# Mutating an antibody Fv against a sarcosine oxidase gamma subunit

An aspartate near the target's N-terminus stands out in this site, held between a lysine and an arginine of the starting antibody. The target is a protein of the sarcosine oxidase gamma subunit family from Acetobacteraceae, possibly a single domain. Every structure and binding effect described here is computed, not measured.

Target sequence: MSDVMTASQARFDVAAGPDLRRWVLQGRDAGLAAGAAAFGLSGVPDMLRTAQVAGGTAARLGPHELVFFAEPDRADAICSALQAGLKDIPSSLVEISDRQVAIDISGPDVELVLSSLSPMDFNIRAFPVGMATRTLLAKADGMVWRTGPQSFRLEVWRSFVPYMTEYLQKVACDVRF

Starting Fv: VH: QVQLVQSGAEVKKPGSSVKVSCKASGGIDIFSKFSWVRQAPGQGLEWMGWIILGIGNTNYAQKFQGRVIITADESSNTAYMELNSLKSEDTAVYYCAKARRIYDSGTQYIIGIVIDIWGQGTMVTVSS VL: DIVLTQTPLSLPVSLGDQASISCRSSQSLLDDDGNSFLHWYLQKPGQSPKLLIYKVSERASGVPDRFSGSGSGTDFTLKISRVEAEDLGVYFCSQTDESFTTTFGAGTKLELK

Modelled complex:
């Protein structure tokens, strides 16, 4: 019975994520604090958490790592602010916009879909809204971010998009003959 | 901009099947979502299900589960709806329609959907 | 399944009248963020439905401002401030729930007296 119910289908939506500019900041406490301030935040986000500004989001993916996302119409201002704020502080700021894309997955069975891709616990108590972390998504390295109660954003290298699409096609059709 | 063109009217006997096509043009990608909605003569609208063009996942209304099969051919941007074991009460106009996603203003994640662009409809008549 | 009940089922009007159409949901349409995915369509005779209002109050592209939507939770209203001949037809409310299922109200026919 359970195999038949699982085989019929998971209820989920898949869409292209927003077209964003993206930077990775690596640095010590002073670098992360300067980057967060330049981005418009009152402080560095907590570990594995995101924080919002007008037209942008920052995610803390590690003790020495922030990732910044910016909407196109805010991106030049944000880039200039980050460069100015980090100017004399030891750190590395690298734009990754051309190499990384987002896929949004949502729906009542989204946690089931993600559990087929990654060993992480995606229950909302373990992975609340606003949490983001790096993980393997099947065989691809990526970032997973819970953007809403039933929605996640997967950030993957552009070269892995065809692989991810094929994987999601398999998840959509559990019954194969 | 987006246009949906459906296959022509059909007359069917009870117990048979019908397969209606819907070819999309303009702003279509692998994540485009197509719904099927029917309307019996003089009656309201009844949602049957949807499909995502390039992923192939579907969601069916409970009423049609087991009788409806929604498929898509990404290479031709065409969605199909097949309804089996036809009965006279299946006489209706069958619409394909493209859904649009609704986004949160802050993080721009998907918070909902709405059916936006409709095809011209396909009349299916089931008579003995 | 969520049931949408429209009232009235028929609304006779004179041109220039204000019109008001009600849609009641069998359960609350509020999500955790306070959004409701309640939509309105107009179907003119012999035509496909056309989106009029989405997400309670947002007018679709090209829809005149004489159309407005309001409501919350279970009770929703479509208003037409001054009915024109091109507004005649059948109005449907619709919702999409968290399970990605869509339902429609039975329709309200806006017709001349």
């Amino acid at each position: 019975m359970s195999d038949v119910m699982t085989a019929s289908q998971a209820r989920f939506d898949v869409a292209a994520g927003p077209d964003l500019r993206r930077w990775v900041l690596q640095g010590r406490d002073a670098g992360l604090a300067a980057g967060a301030a330049a981005f418009g935040l009152s402080g560095v986000p907590d570990m594995l958490r995101t924080a919002q500004v007008a037209g942008g989001t920052a995610a803390r993916l590690g003790p020495h790592e922030l990732v910044f996302f910016a909407e196109p119409d805010r991106a030049d201002a944000i880039c200039s602010a980050l460069q100015a704020g980090l100017k004399d502080i030891p750190s590395s700021l690298v734009e990754i916009s051309d190499r990384q894309v987002a896929i949004d997955i949502s729906g009542p069975d989204v946690e089931l879909v993600l559990s087929s891709l990654s060993p992480m616990d995606f229950n909302i108590r373990a992975f609340p809204v606003g949490m983001a972390t790096r993980t393997l998504l099947a065989k691809a390295d990526g970032m997973v971010w819970r953007t809403g109660p039933q929605s996640f954003r997967l950030e993957v290298w552009r070269s892995f998009v065809p692989y991810m699409t094929e994987y999601l096609q398999k998840v959509a059709c559990d019954v194969r003959f | 901009q987006v246009q949906l063109v459906q296959s022509g009217a059909e007359v069917k006997k009870p117990g048979s099947s019908v397969k209606v096509s819907c070819k999309a043009s303009g702003g279509i990608d692998i994540f485009s979502k197509f719904s099927w909605v029917r309307q019996a003569p003089g009656q309201g609208l009844e949602w049957m299900g949807w499909i995502i063009l390039g992923i192939g996942n579907t969601n069916y209304a409970q009423k049609f589960q087991g009788r409806v099969i929604i498929t898509a051919d990404e290479s031709s941007n065409t969605a199909y709806m097949e309804l089996n074991s036809l009965k006279s009460e299946d006489t209706a106009v069958y619409y394909c329609a493209k859904a649009r996603r609704i986004y949160d203003s802050g993080t721009q994640y998907i918070i909902g959907i709405v059916i936006d662009i409709w095809g011209q409809g396909t009349m299916v008549t089931v008579s003995s | 399944d969520i049931v949408l009940t429209q009232t009235p089922l028929s609304l006779p009007v004179s041109l220039g009248d204000q019109a008001s159409i009600s849609c009641r949901s069998s359960q609350s349409l509020l999500d955790d963020d306070g959004n409701s995915f309640l939509h309105w369509y107009l179907q003119k005779p012999g035509q496909s439905p056309k989106l009029l209002i989405y997400k309670v109050s947002e007018r679709a592209s090209g829809v005149p401002d004489r159309f407005s939507g309001s409501g919350s939770g279970t009770d929703f209203t479509l208003k037409i401030s001054r009915v024109e001949a091109e507004d005649l037809g059948v109005y449907f409310c619709s919702q999409t729930d968290e399970s990605f299922t869509t339902t429609f109200g039975a329709g309200t026919k806006l017709e001349l007296k």

Numbering is sequential along each chain. Antibody residues are marked VH or VL, and unmarked residues belong to the target.

The aspartate is D13, and its partners are VH K33 and VH R101. Nearby, CDR-H1 covers the strand from V14 to A16, CDR-H2 reaches the helix bearing L168, and CDR-H3 lies across the sheet around W145. Each step mutates the best design so far, the incumbent, and is compared with it.

## Step 1: VH Y109R

After VH Y109R, predicted binding improves, and the variant becomes the incumbent. The CDR-H3 tyrosine rests against T147 and G148. Arginine's long stem keeps that contact, and the residue adds a hydrogen bond to the T147 backbone, which may contribute to the gain.

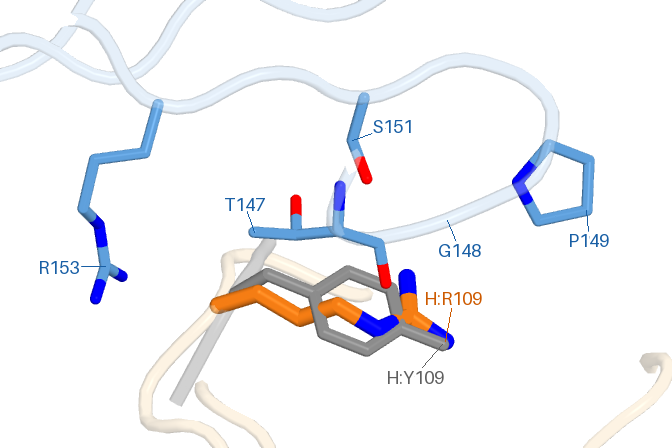
VH Y109R near T147, G148 and S151, with the old side chain gray, the new one orange and target residues blue. These views use one predicted model apiece and draw its polar contacts as dashes; the discussion ignores those that don't recur across predictions.

## Step 2: VH Q108L

The VH Q108L variant's predicted affinity increases, so the mutation is kept. Leucine trades glutamine's hydrogen bond to E71 for nonpolar contact with it, while still touching P18 and bonding to R153 through its backbone. VH T107 also gains contact with W145. Better local packing may explain the result in this background.

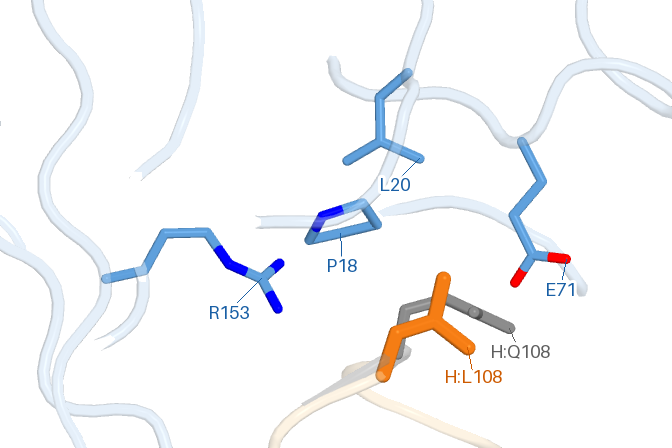
VH Q108L beside P18, E71 and R153.

## Step 3: VH I52Y

For VH I52Y, the model expects binding to fall sharply, and the incumbent stands. The CDR-H2 isoleucine sits against D13, whereas the tyrosine variant cannot be placed reliably on the target. A bulky ring probably lacks room here.

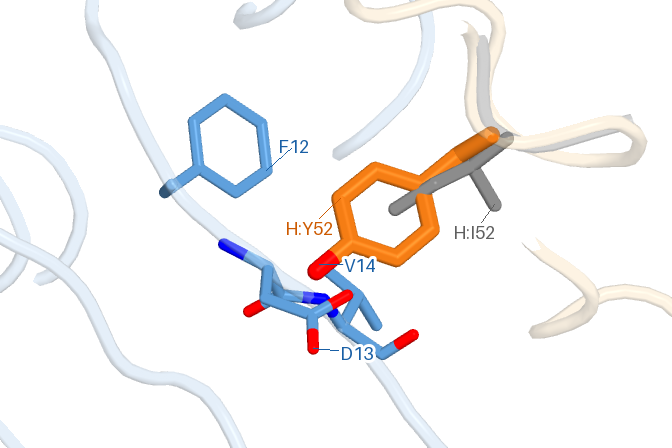
VH I52Y laid onto the earlier design's pose, near F12, D13 and V14.

## Step 4: VH I30N and VL S99R

As far as binding goes, VH I30N with VL S99R is predicted to be detrimental, and both are dropped. Asparagine loses isoleucine's faint contact with T165. In CDR-L3, the serine only brushes R11 and P108, and arginine brings a positive charge close to R11. Repulsion is plausible, but either mutation could be responsible.

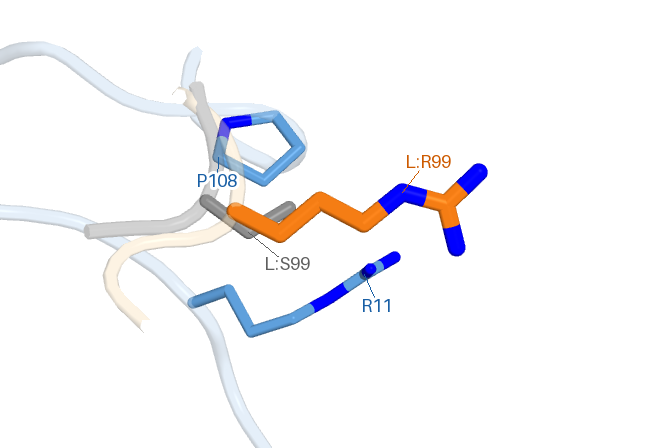
VL S99R beside R11 and P108.

## Step 5: VL S99Y

The VL S99Y variant's modelled interaction is about as strong as the incumbent's, so serine stays. Tyrosine turns a glancing touch on P108 into real packing. This position evidently has room for a neutral ring but gains little from it.

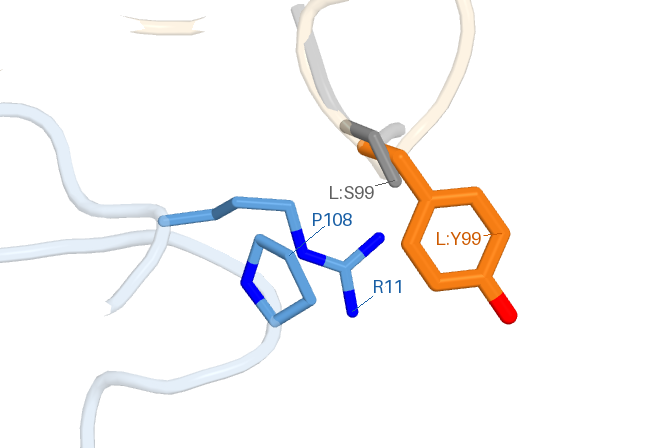
VL S99Y beside R11 and P108.

## Step 6: VH F31Y and VH I55E

The prediction is that VH F31Y with VH I55E greatly weakens binding, and neither is kept. In the incumbent, VH F31 covers V14, A15 and A16, and VH I55 touches F12 and L168. The variant has no dependable docked position. Both mutations put polar groups against nonpolar surface, a likely cost that cannot be divided between them.

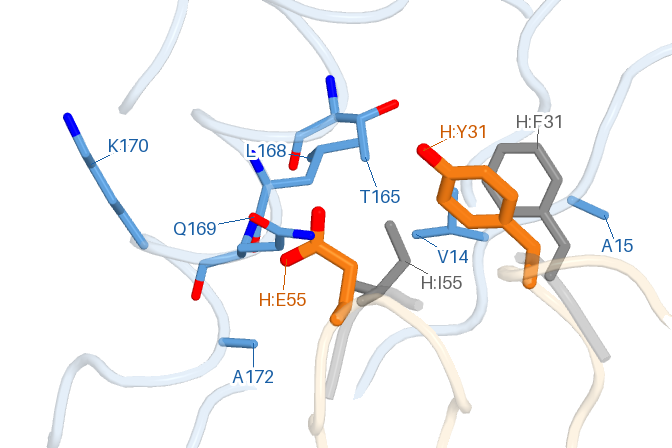
VH F31Y and VH I55E laid onto the earlier design's pose, near V14, A15, T165 and L168.

## Step 7: VH F31I

After VH F31I, predicted binding deteriorates badly, and the incumbent remains. With phenylalanine gone from V14, A15 and A16, no convincing complex emerges. Isoleucine is also hydrophobic, so this flat stretch of small residues seems to need the ring's shape as well.

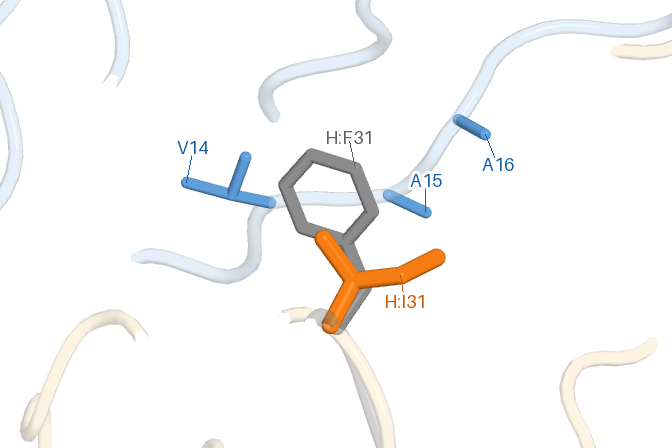
VH F31I beside V14, A15 and A16.

## Step 8: VH R109F

The VH R109F variant's predicted affinity is maintained, which leaves arginine in place. Phenylalanine gives up the T147 hydrogen bond and G148 contact, lying against W145 and T147 instead. Neighbors adjust: VH T107 loses its hold on W145 and R153, while VH I110 gains D104. Arginine's hydrogen bond thus appears replaceable, and the contacts do not explain why tyrosine fares worse.

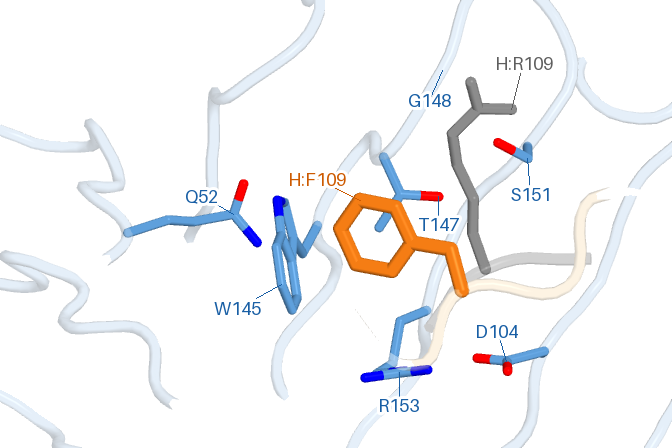
VH R109F near W145, T147 and G148.

## Step 9: VH I30L and VH I52F

For VH I30L with VH I52F, the model expects a steep fall in binding, and both are discarded. The isoleucines graze T165 and contact D13, respectively, but the variant's placement is uncertain. Step 3 casts suspicion on the ring at VH position 52, although neither mutation is tested alone.

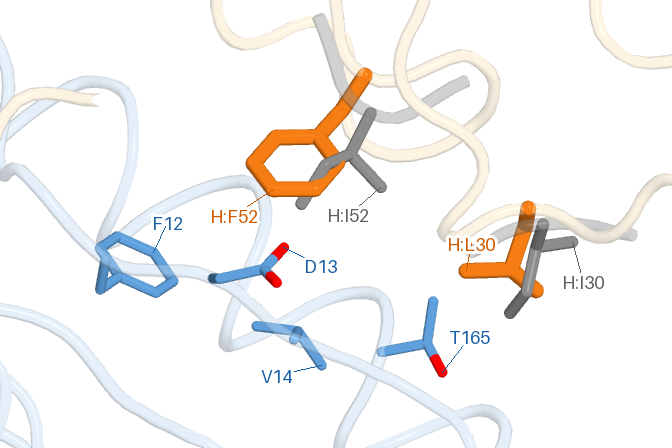
VH I52F and VH I30L near F12, D13, V14 and T165.

## Step 10: VH I110P

For binding the target, VH I110P is predicted to be beneficial, giving a new incumbent. Isoleucine only skims D13, A15, D104 and S106, whereas proline settles against D104. VH R109 gains a hydrogen bond to S151, and VL F100 meets F12. Proline restricts the backbone and may steady CDR-H3 in a useful shape.

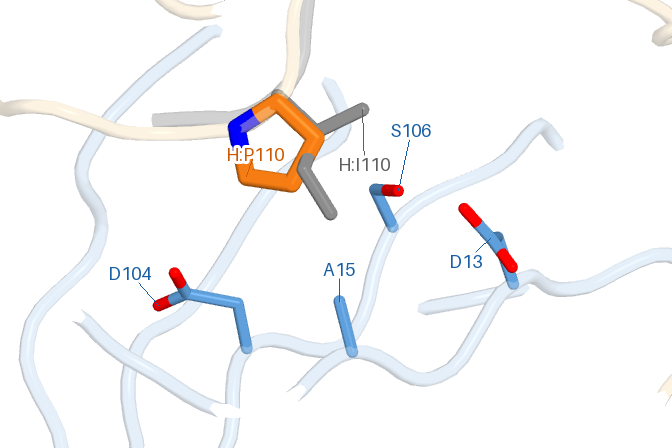
VH I110P near D13, A15, D104 and S106.

## Step 11: VH N57K and VH G106V

With VH N57K and VH G106V, the modelled interaction keeps the incumbent's strength, and neither is adopted. Lysine shifts a CDR-H2 hydrogen bond from the backbone of F12 to that of A10, preserving contact with F12 and A172. Valine loses glycine's backbone bond to Q52 and makes only slight contact with Q52 and E71.

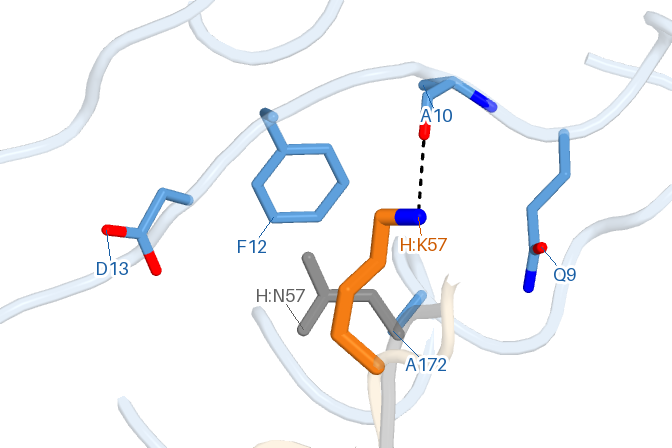
VH N57K near A10, F12 and A172.

## Step 12: VH N57K

The prediction is that VH N57K alone leaves binding essentially unchanged, so the incumbent stays. Lysine again bonds to the A10 backbone in place of F12's. The bonds from VH T58 to Q9 and from VH R109 to S151 disappear without evident cost. Comparison with step 11 suggests that VH G106V also matters little.

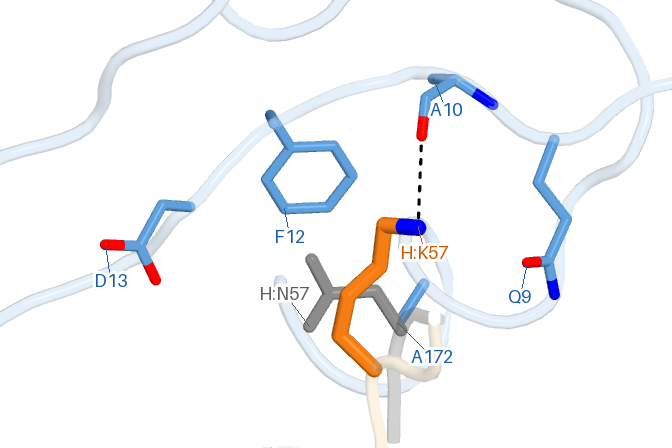
VH N57K beside Q9, A10, F12 and A172.

## Step 13: VH N57K and VH Y103R

After VH N57K with VH Y103R, predicted binding improves, and both are carried forward. Lysine behaves as before. The CDR-H3 tyrosine has no lasting target contact, but arginine forms a salt bridge with D104 and a hydrogen bond to the A16 backbone, despite the like charge of nearby R153. VH F31 also reaches I103, while VH I52 leaves D13. Since lysine alone is neutral, arginine probably supplies the gain.

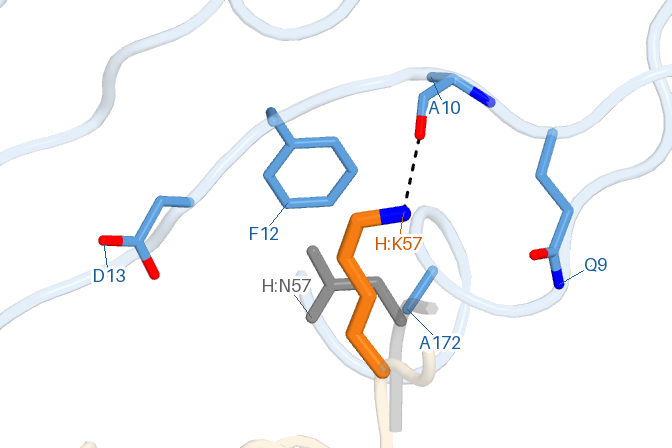
VH N57K near A10, F12, D13 and A172.

## Step 14: VH L108Q

The VH L108Q variant's predicted affinity is maintained, and leucine stays. Glutamine restores the hydrogen bond to E71 and keeps the P18 contact and backbone bond to R153. Leucine's advantage in step 2 may therefore depend on its surroundings, though the contacts do not show how.

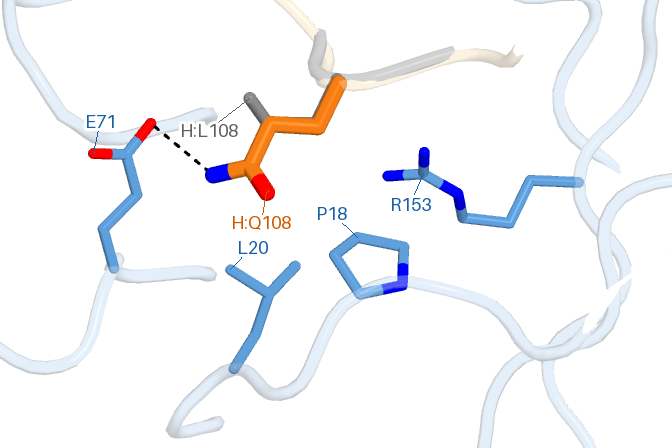
VH L108Q beside P18, E71 and R153.

## Step 15: VL F100Y

For VL F100Y, the model expects binding to hold, so the incumbent is unchanged. The CDR-L3 phenylalanine touches F12, D13 and G107. Tyrosine retains only D13, while VL E98 picks up P108, perhaps in compensation.

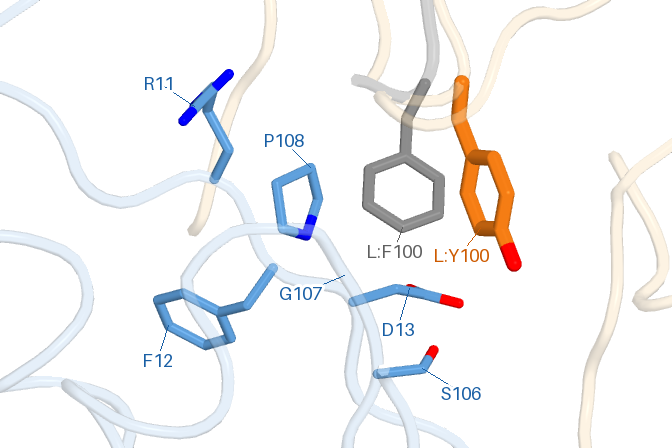
VL F100Y near F12, D13, G107 and P108.

## Step 16: VH I55T

As for binding, VH I55T is predicted to be strongly detrimental, and it is rejected. Isoleucine rests on T165 and L168 of the helix. Threonine meets Q169 instead and the antibody shifts, losing the bonds from VH G54 to Q169 and from VH K57 to A10. The smaller, more polar side chain probably fails as a hydrophobic anchor.

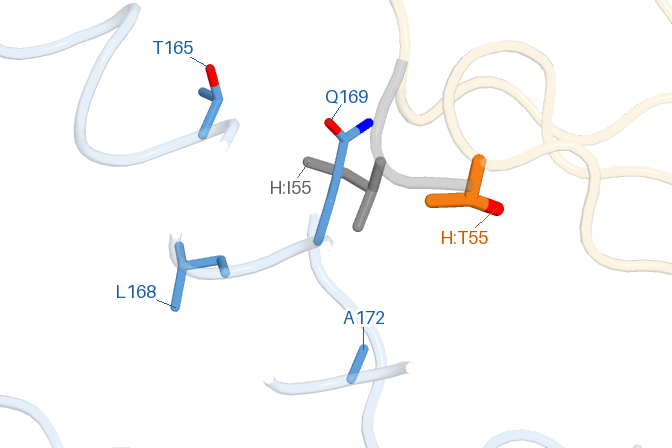
VH I55T beside T165, L168 and Q169.

## The resulting design

The best design comes from step 13 and carries VH N57K, Y103R, Q108L, Y109R and I110P, with VL unchanged. It is predicted to bind far better than the start, with a confidently modelled interface.

Final Fv: VH: QVQLVQSGAEVKKPGSSVKVSCKASGGIDIFSKFSWVRQAPGQGLEWMGWIILGIGKTNYAQKFQGRVIITADESSNTAYMELNSLKSEDTAVYYCAKARRIRDSGTLRPIGIVIDIWGQGTMVTVSS VL: DIVLTQTPLSLPVSLGDQASISCRSSQSLLDDDGNSFLHWYLQKPGQSPKLLIYKVSERASGVPDRFSGSGSGTDFTLKISRVEAEDLGVYFCSQTDESFTTTFGAGTKLELK

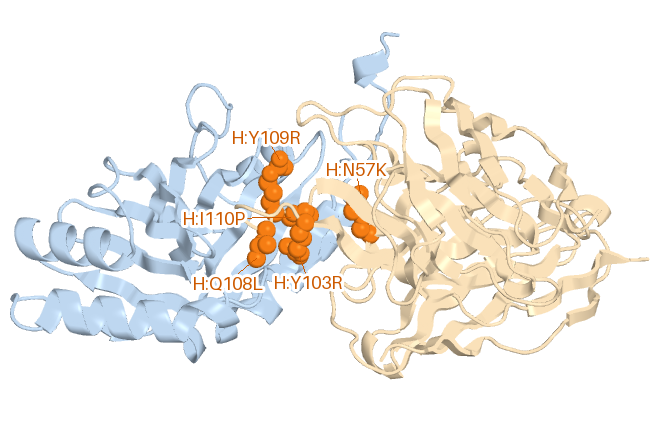
The whole final complex, with the target pale blue, the binder pale orange and side chains that differ from the start as orange spheres.

## What this target wants

The predictions favor a hydrophobic core, with phenylalanine at VH 31 over V14 to A16 and isoleucine at VH 55 against the helix. Isoleucine is also preferred at VH 52, apparently because a ring does not fit.

They favor positive charges facing the target's aspartates: VH R103 at D104, and VH K33 and VH R101 at D13, although the latter two are never varied. Along the sheet, CDR-H3 does best with proline at VH 110 and arginine or phenylalanine at VH 109. There is latitude at VH 57 (asparagine or lysine), VH 108 (leucine or glutamine in the final background) and VL 100 (phenylalanine or tyrosine).

The predictions argue against losing the ring at VH 31, adding one at VH 52, or making VH 55 polar. More tentatively, they discourage a positive charge at VL 99, next to R11.